Nanobody variants against a SnoaL-like polyketide cyclase

The target was a SnoaL-like polyketide cyclase from the Terrabacteria group.

Target sequence: MKQRVTQMRPLMSDLNFSIEVGPIVDGDLVVVRWAATGHYGGGVPGAAAPGGTAVLFHGTDLLRVADHLIVEYWLNADSLSLMTQLQVGAG

Starting nanobody, numbered sequentially along the chain: QLQLVESGGGLVQAGGSMRLSCAASGSISNKYMGWHRQAPGKQRELVAAILSDVPGLDDSVKGRFTISRDNTKNTVYLQMNSLKVEDTAVYYCARLGPIGNFNGDYWGQGTQVTVSS

This is the structural model for those sequences.
Amino acid sequence: MKQRVTQMRPLMSDLNFSIEVGPIVDGDLVVVRWAATGHYGGGVPGAAAPGGTAVLFHGTDLLRVADHLIVEYWLNADSLSLMTQLQVGAG
Amino acid sequence: QLQLVESGGGLVQAGGSMRLSCAASGSISNKYMGWHRQAPGKQRELVAAILSDVPGLDDSVKGRFTISRDNTKNTVYLQMNSLKVEDTAVYYCARLGPIGNFNGDYWGQGTQVTVSS
């Protein structure tokens, strides 16, 4: 099943990202753990949660900043937690 | 709701300097903030981001622009030096999502910067 959570803004009208931990800086690497809150707007296939369901999920940004330039980045988000909150597959 | 209001734009000669300010209606201390710009006929592009106190710049403005913030005033700044005609654009302050989605989720109304030769 393809994850649809990569387009967070269309699915949650009030999505709000906040830094929970960091920035942690070592050399040219920067790490931030963030939290995202919002309310589900509907539209995820297989989700049983009603529109308006409050969600909270987390992720981590890893960046390489060289000479004040963002030159690489990686993002990991806890999509399983989000899908569980939206009751994907719960029938 | 977070509101963002830009100020400081205007007309400047090439080689000149200008400082933009973005006042936020609420705390931004734990947010990614940034500046985008949109030149005539072009798509809106990220210029600079600041992740709490860690700045990052787009390559097109390397060595010329500096982003900073003052959390006690809930304000983000863009210092623009050595301005070029190519920097002419509407500049937008934004609260940014996580990396890989540095698109803004709250935007100001924009401030025009015009660099004349």

Every statement about binding rests on a predicted interface, so structures and outcomes alike were computed, not measured.

Design 1 carried K31Y in CDR1 and ranked lower than the starting nanobody. The lysine had formed hydrogen bonds with target N16 and S18 and with the backbone of target F17, all on one strand. The tyrosine variant could not be placed reliably, but a rigid ring probably could not reach these partners as the flexible lysine had. The start remained the current lead.

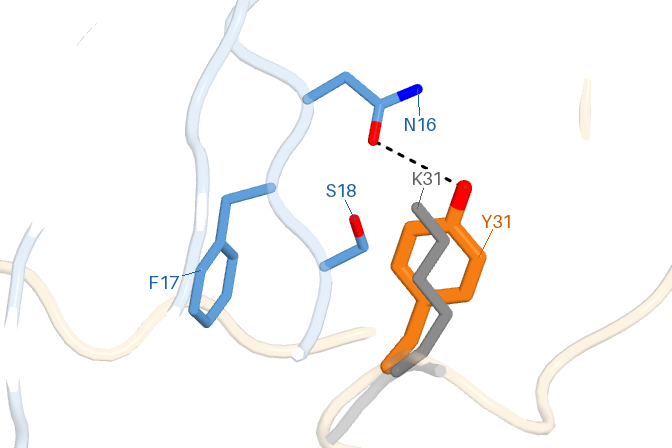
K31Y beside target N16, F17 and S18, with the old side chain in gray, the new one in orange and target residues in blue. Here and below, any dashes link polar atoms that lie close in one sampled model; only those that persist from model to model count as bonds in the text.

Design 2 combined Y32V in CDR1 with G56Y in CDR2, and the predicted effect was strongly negative. Binder Y32 had rested against target I19, V32 and D61 and hydrogen-bonded to that aspartate, whereas binder G56 had only grazed target H68 and I70. Valine lacks both the reach and the hydroxyl of tyrosine, but no dependable pose emerged, and the loss could not be assigned to either edit. Neither was kept.

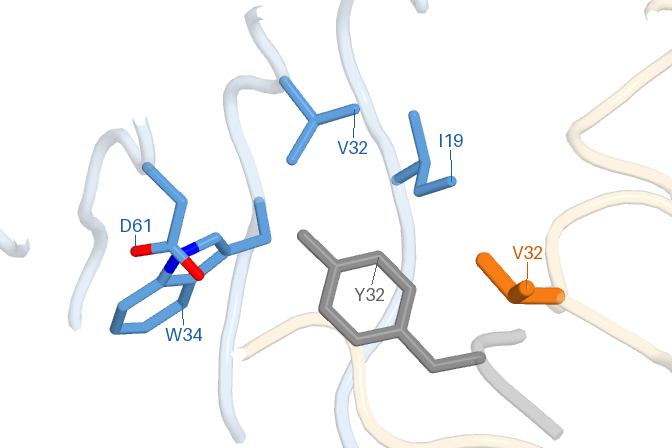
Y32V with target I19, V32, W34 and D61.

Design 3, with G56L in CDR2, ranked far higher. Where glycine had scarcely reached the target, leucine packed against target V65 and I70. Binder L57 also gained packing against target H68, and framework D59 against target L69. The aliphatic side chain probably covered a hydrophobic patch that glycine had left open. This design became the current lead.

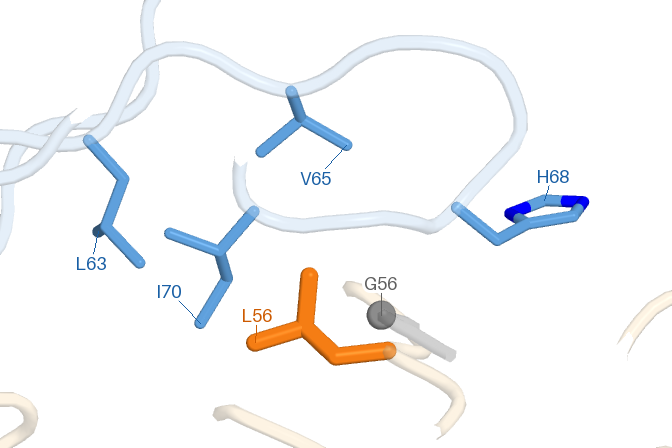
G56L with target L63, V65, H68 and I70.

In design 4, the CDR2 edit S52D left the ranking essentially unchanged. Serine and aspartate both lay against target P23, and the added charge found no new partner. The edit was not carried forward.

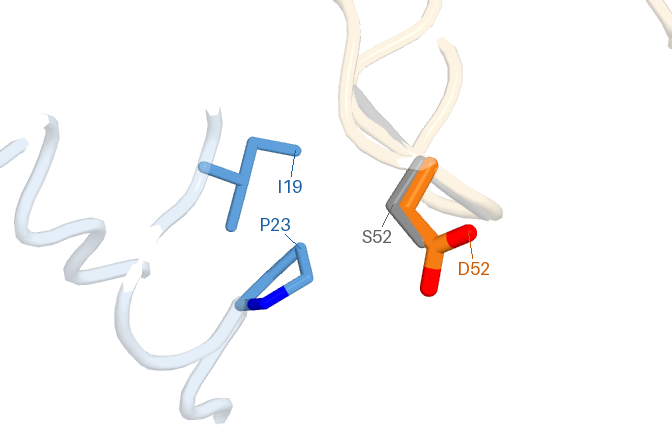
S52D with target I19 and P23.

P98L in CDR3, design 5, was predicted to impair binding severely. Leucine retained the proline's contacts with target F17 and W34 and also touched target L75, while binder G100 gained a backbone hydrogen bond to target Y73. However, target D61 lost its packing with binder Y32 and its hydrogen bond to the backbone of binder I99, which also left target I70. Proline may have held the loop in a shape that supported these contacts, and it was retained.

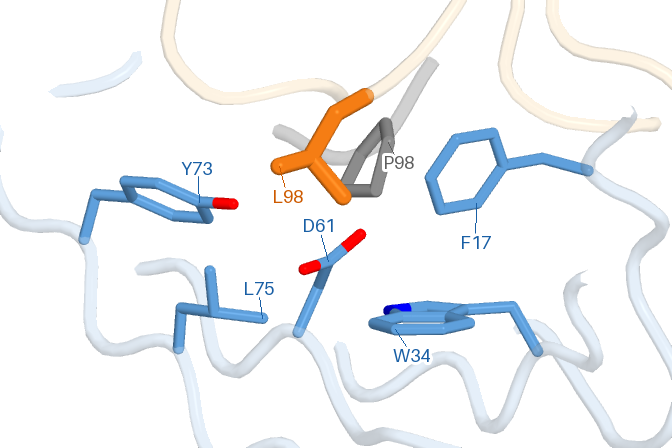
P98L with target F17, W34, D61, Y73 and L75.

Design 6 paired Y32V in CDR1 with L96M in CDR3 and ranked far below the current lead. Valine still reached target I19 but lost target V32 and D61, including the hydrogen bond. Methionine, like leucine, only brushed target F17. Elsewhere, binder P55 and G100 gained contacts with target H68 and Y73, respectively, while binder L51 and I99 lost theirs with target L63 and Y73. The contacts pointed toward position 32, although the edits were not separated. Both were dropped.

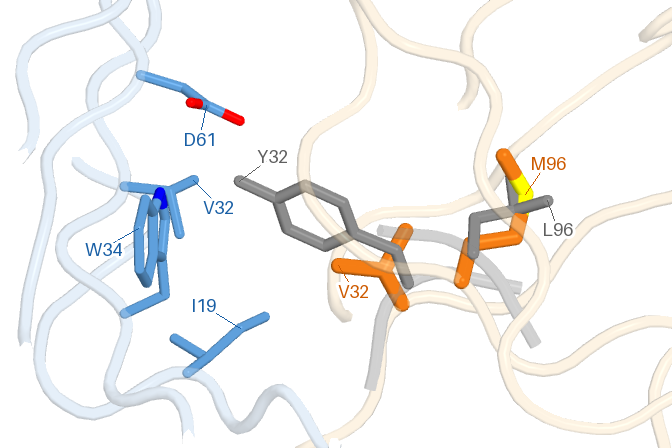
The Y32V and L96M design with target I19, V32, W34 and D61.

Design 7 introduced L56Y in CDR2 and D105P in CDR3, with a large negative predicted effect. Binder L56 had packed against target V65 and I70, and binder D105 had made marginal contact with target L15 and F17. The variant's position on the target was uncertain. Tyrosine may have been too bulky for the patch, or proline may have distorted CDR3. The current lead stood.

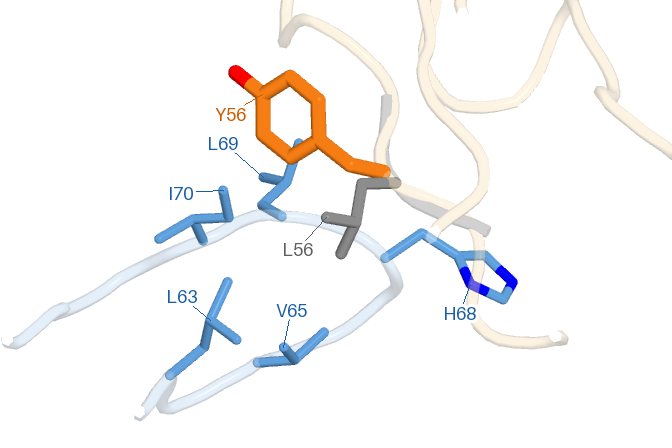
L56Y laid onto the earlier design's pose, with target L63, V65, H68, L69 and I70.

In design 8, G104P in CDR3 was predicted to improve binding. Neither residue touched the target consistently, so the contacts did not explain the gain. Proline restricts backbone motion and may have steadied the loop. The design became the current lead, carrying G56L and G104P.

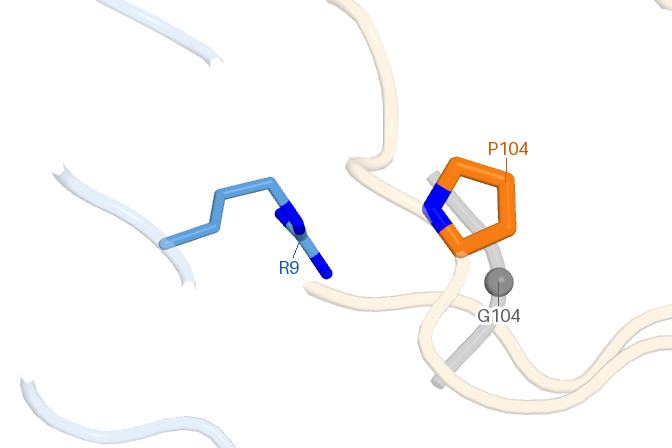
G104P with target R9.

Design 9 made the single CDR1 edit Y32A and ranked far lower. Alanine removed the ring that had lain against target I19, V32 and D61, along with the hydrogen bond to that aspartate. Although no reliable pose was obtained, this design isolated position 32 and suggested that the interface depended on the tyrosine, which was kept.

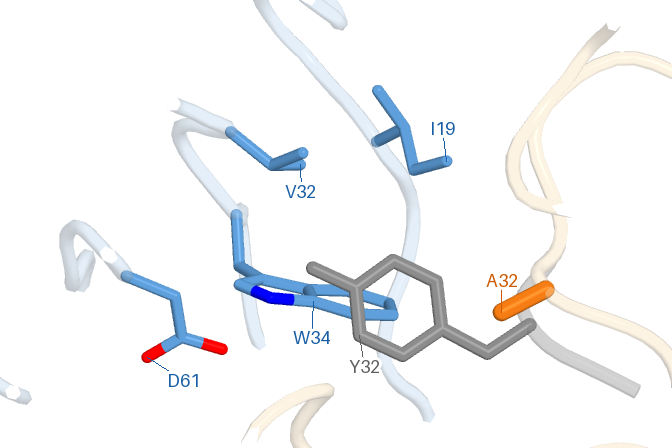
Y32A with target I19, V32, W34 and D61.

Design 10, carrying L57Y in CDR2, ranked about level with the current lead. Both residues packed against target H68 and formed a main-chain hydrogen bond with it. Such a bond requires no particular side chain, which may explain the tolerance. The current lead was unchanged.

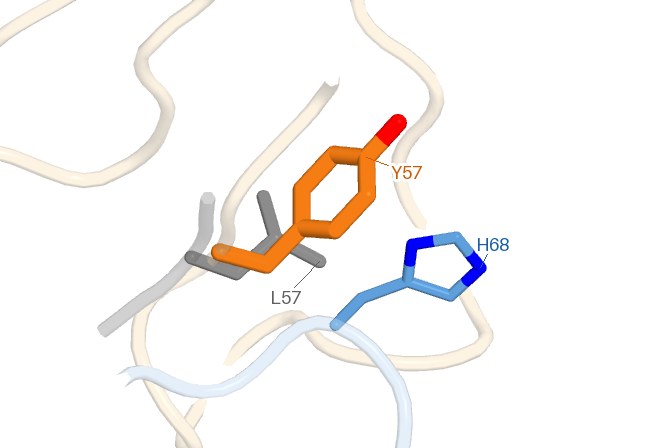
L57Y with target H68.

Design 11 applied K31Y in CDR1 to the current lead, and the predicted effect was strongly negative. The edit again removed the lysine that bonded to target N16, S18 and the F17 backbone, and again the variant could not be positioned with confidence. The gains elsewhere apparently did not make these polar contacts dispensable, and the edit was discarded.

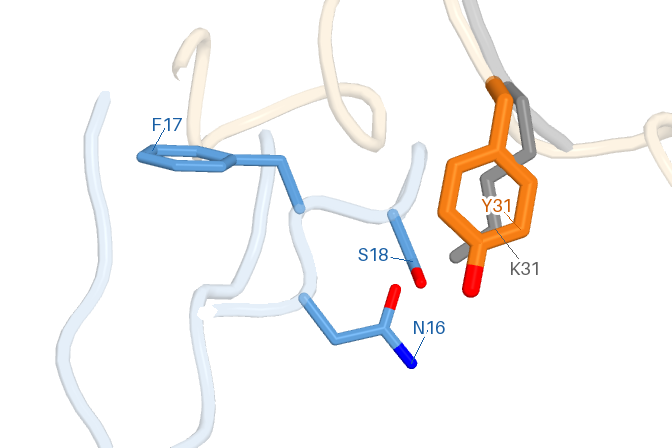
K31Y laid onto the earlier design's pose, with target N16, F17 and S18.

With S52G and L57Y together in CDR2, design 12 ranked higher. Serine had packed against target P23, whereas glycine only skimmed target I19 and P23. Binder Y57 preserved the leucine's contacts with target H68. Because L57Y alone had been neutral in the same background, the gain probably came from S52G or from the pairing. No new contact clearly accounted for it, though glycine may have let the loop settle more easily. Both edits entered the current lead.

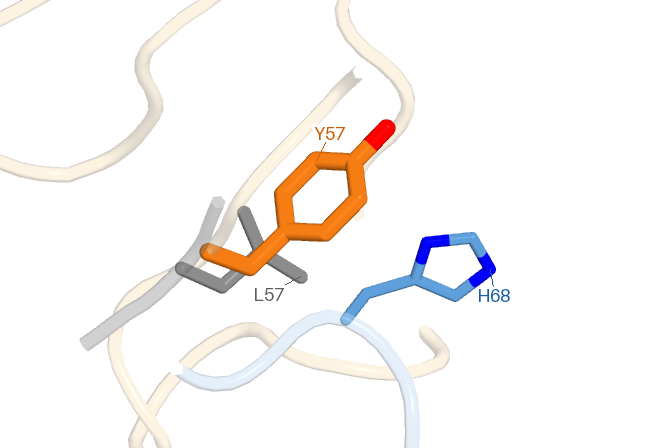
L57Y with target H68.

D53F in CDR2, design 13, was predicted to impair binding. Aspartate had only grazed target P23, while phenylalanine packed against target P23 and V25. Meanwhile, binder I99 lost contact with target L75. The added local packing may have come at the expense of the CDR3 fit, and the edit was not kept.

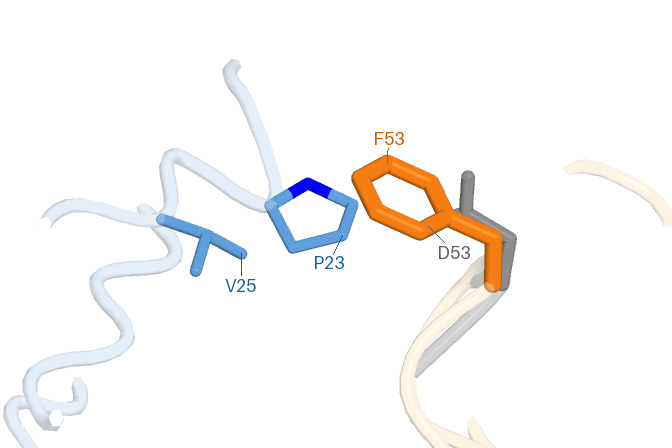
D53F with target P23 and V25.

Design 14 placed G97E in CDR3 and ranked far lower. Glutamate lay against target F17, which glycine had hardly touched, but the neighboring contacts were rearranged. Binder P98 gained a backbone hydrogen bond to target Y73 and lost target L75. Binder I99 picked up target F17 and W34 while losing both its packing and its backbone hydrogen bond with target D61. As with P98L, the new contacts seemed unable to compensate for those lost at that aspartate. Glycine was retained.

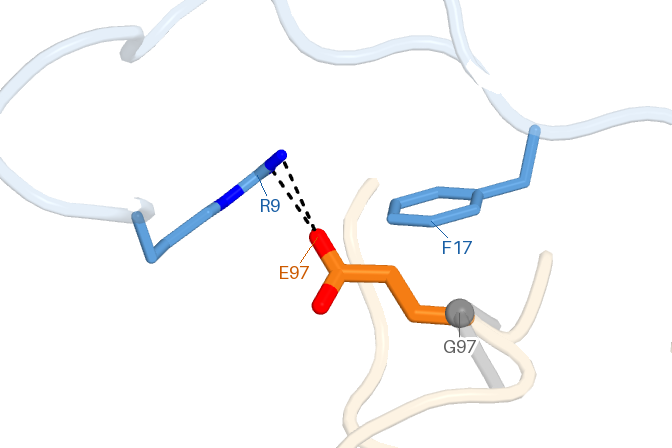
G97E with target R9 and F17.

For design 15, F102Y in CDR3, the predicted effect was large and negative. Both rings rested on target I70, but binder I99 lost its contact with target L75. The added hydroxyl may have been poorly accommodated at this nonpolar contact, although so small a change in contacts did not fully explain the drop. The current lead was kept.

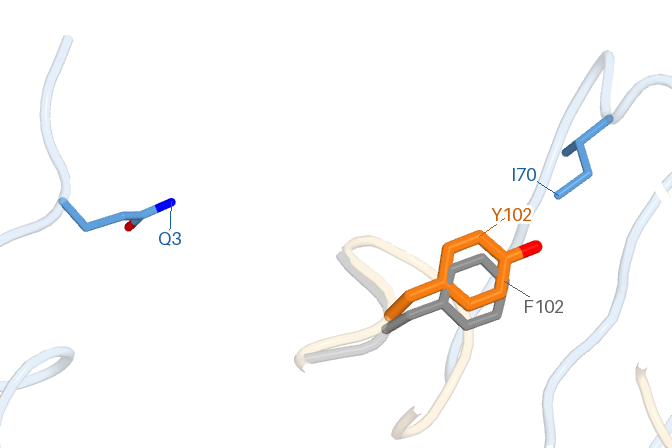
F102Y with target Q3 and I70.

Design 16 combined N30R and Y32I in CDR1 and ranked far lower. Arginine kept the main-chain hydrogen bond with target I19 and added a bond to that residue's backbone. Isoleucine touched target I19 but lost the tyrosine's contacts with target V32 and D61. Binder L51, V54 and P98 also lost packing against target L63, V30 and L75, respectively. The result matched the other replacements of binder Y32, though a contribution from N30R could not be excluded. Neither edit was adopted.

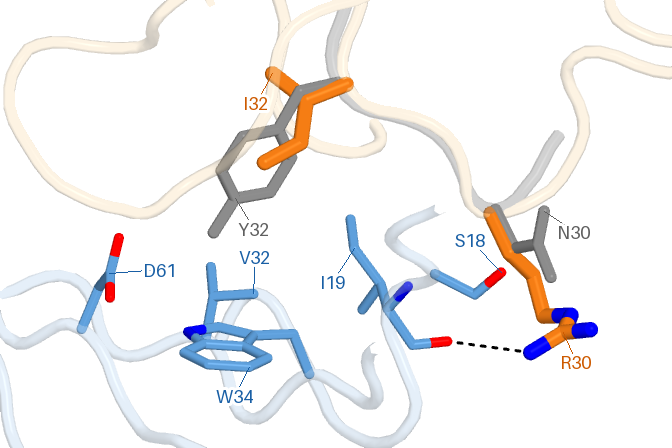
Y32I and N30R with target S18, I19, V32, W34 and D61.

Design 12 was the best overall. It carried S52G, G56L, L57Y and G104P, ranked far higher than the start and had a confidently predicted interface.

Final sequence: QLQLVESGGGLVQAGGSMRLSCAASGSISNKYMGWHRQAPGKQRELVAAILGDVPLYDDSVKGRFTISRDNTKNTVYLQMNSLKVEDTAVYYCARLGPIGNFNPDYWGQGTQVTVSS

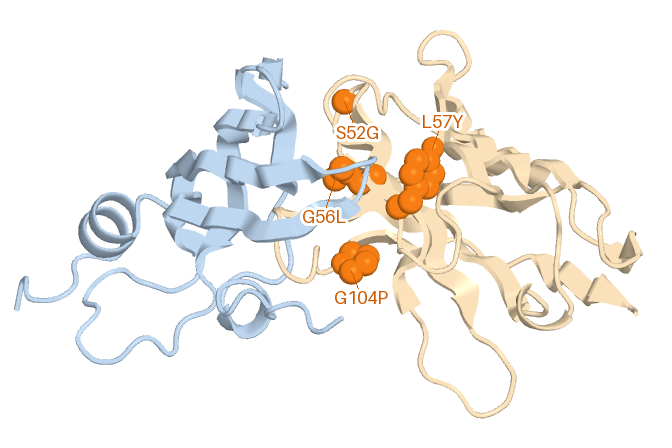
The whole final complex, with the target in pale blue, the binder in pale orange and side chains that differ from the start as orange spheres.

Overall, the predictions favored a binder that combined hydrogen bonds to the target's strands with closely fitted hydrophobic packing. In CDR1, this meant lysine at 31 for target N16, F17 and S18, and tyrosine at 32 to span target I19 and V32 and bond to target D61. In CDR2, it meant leucine at 56 against target V65 and I70, and glycine at 52 alongside tyrosine at 57. Binder positions 30 and 57 supplied main-chain bonds that survived side-chain changes. The salt bridge from binder K62 to target D67 and the hydrogen bond from binder R95 to target N16 were present but untested.

In CDR3, the predictions favored glycine at 97, proline at 98 and 104, and phenylalanine at 102, with I99 bonded through its backbone to target D61 and packed among target L63, Y73 and L75. They disfavored tyrosine at binder position 31 or 102, small or aliphatic residues at 32, and larger side chains at 53, 97 or 98 that made local contact while disturbing binder I99.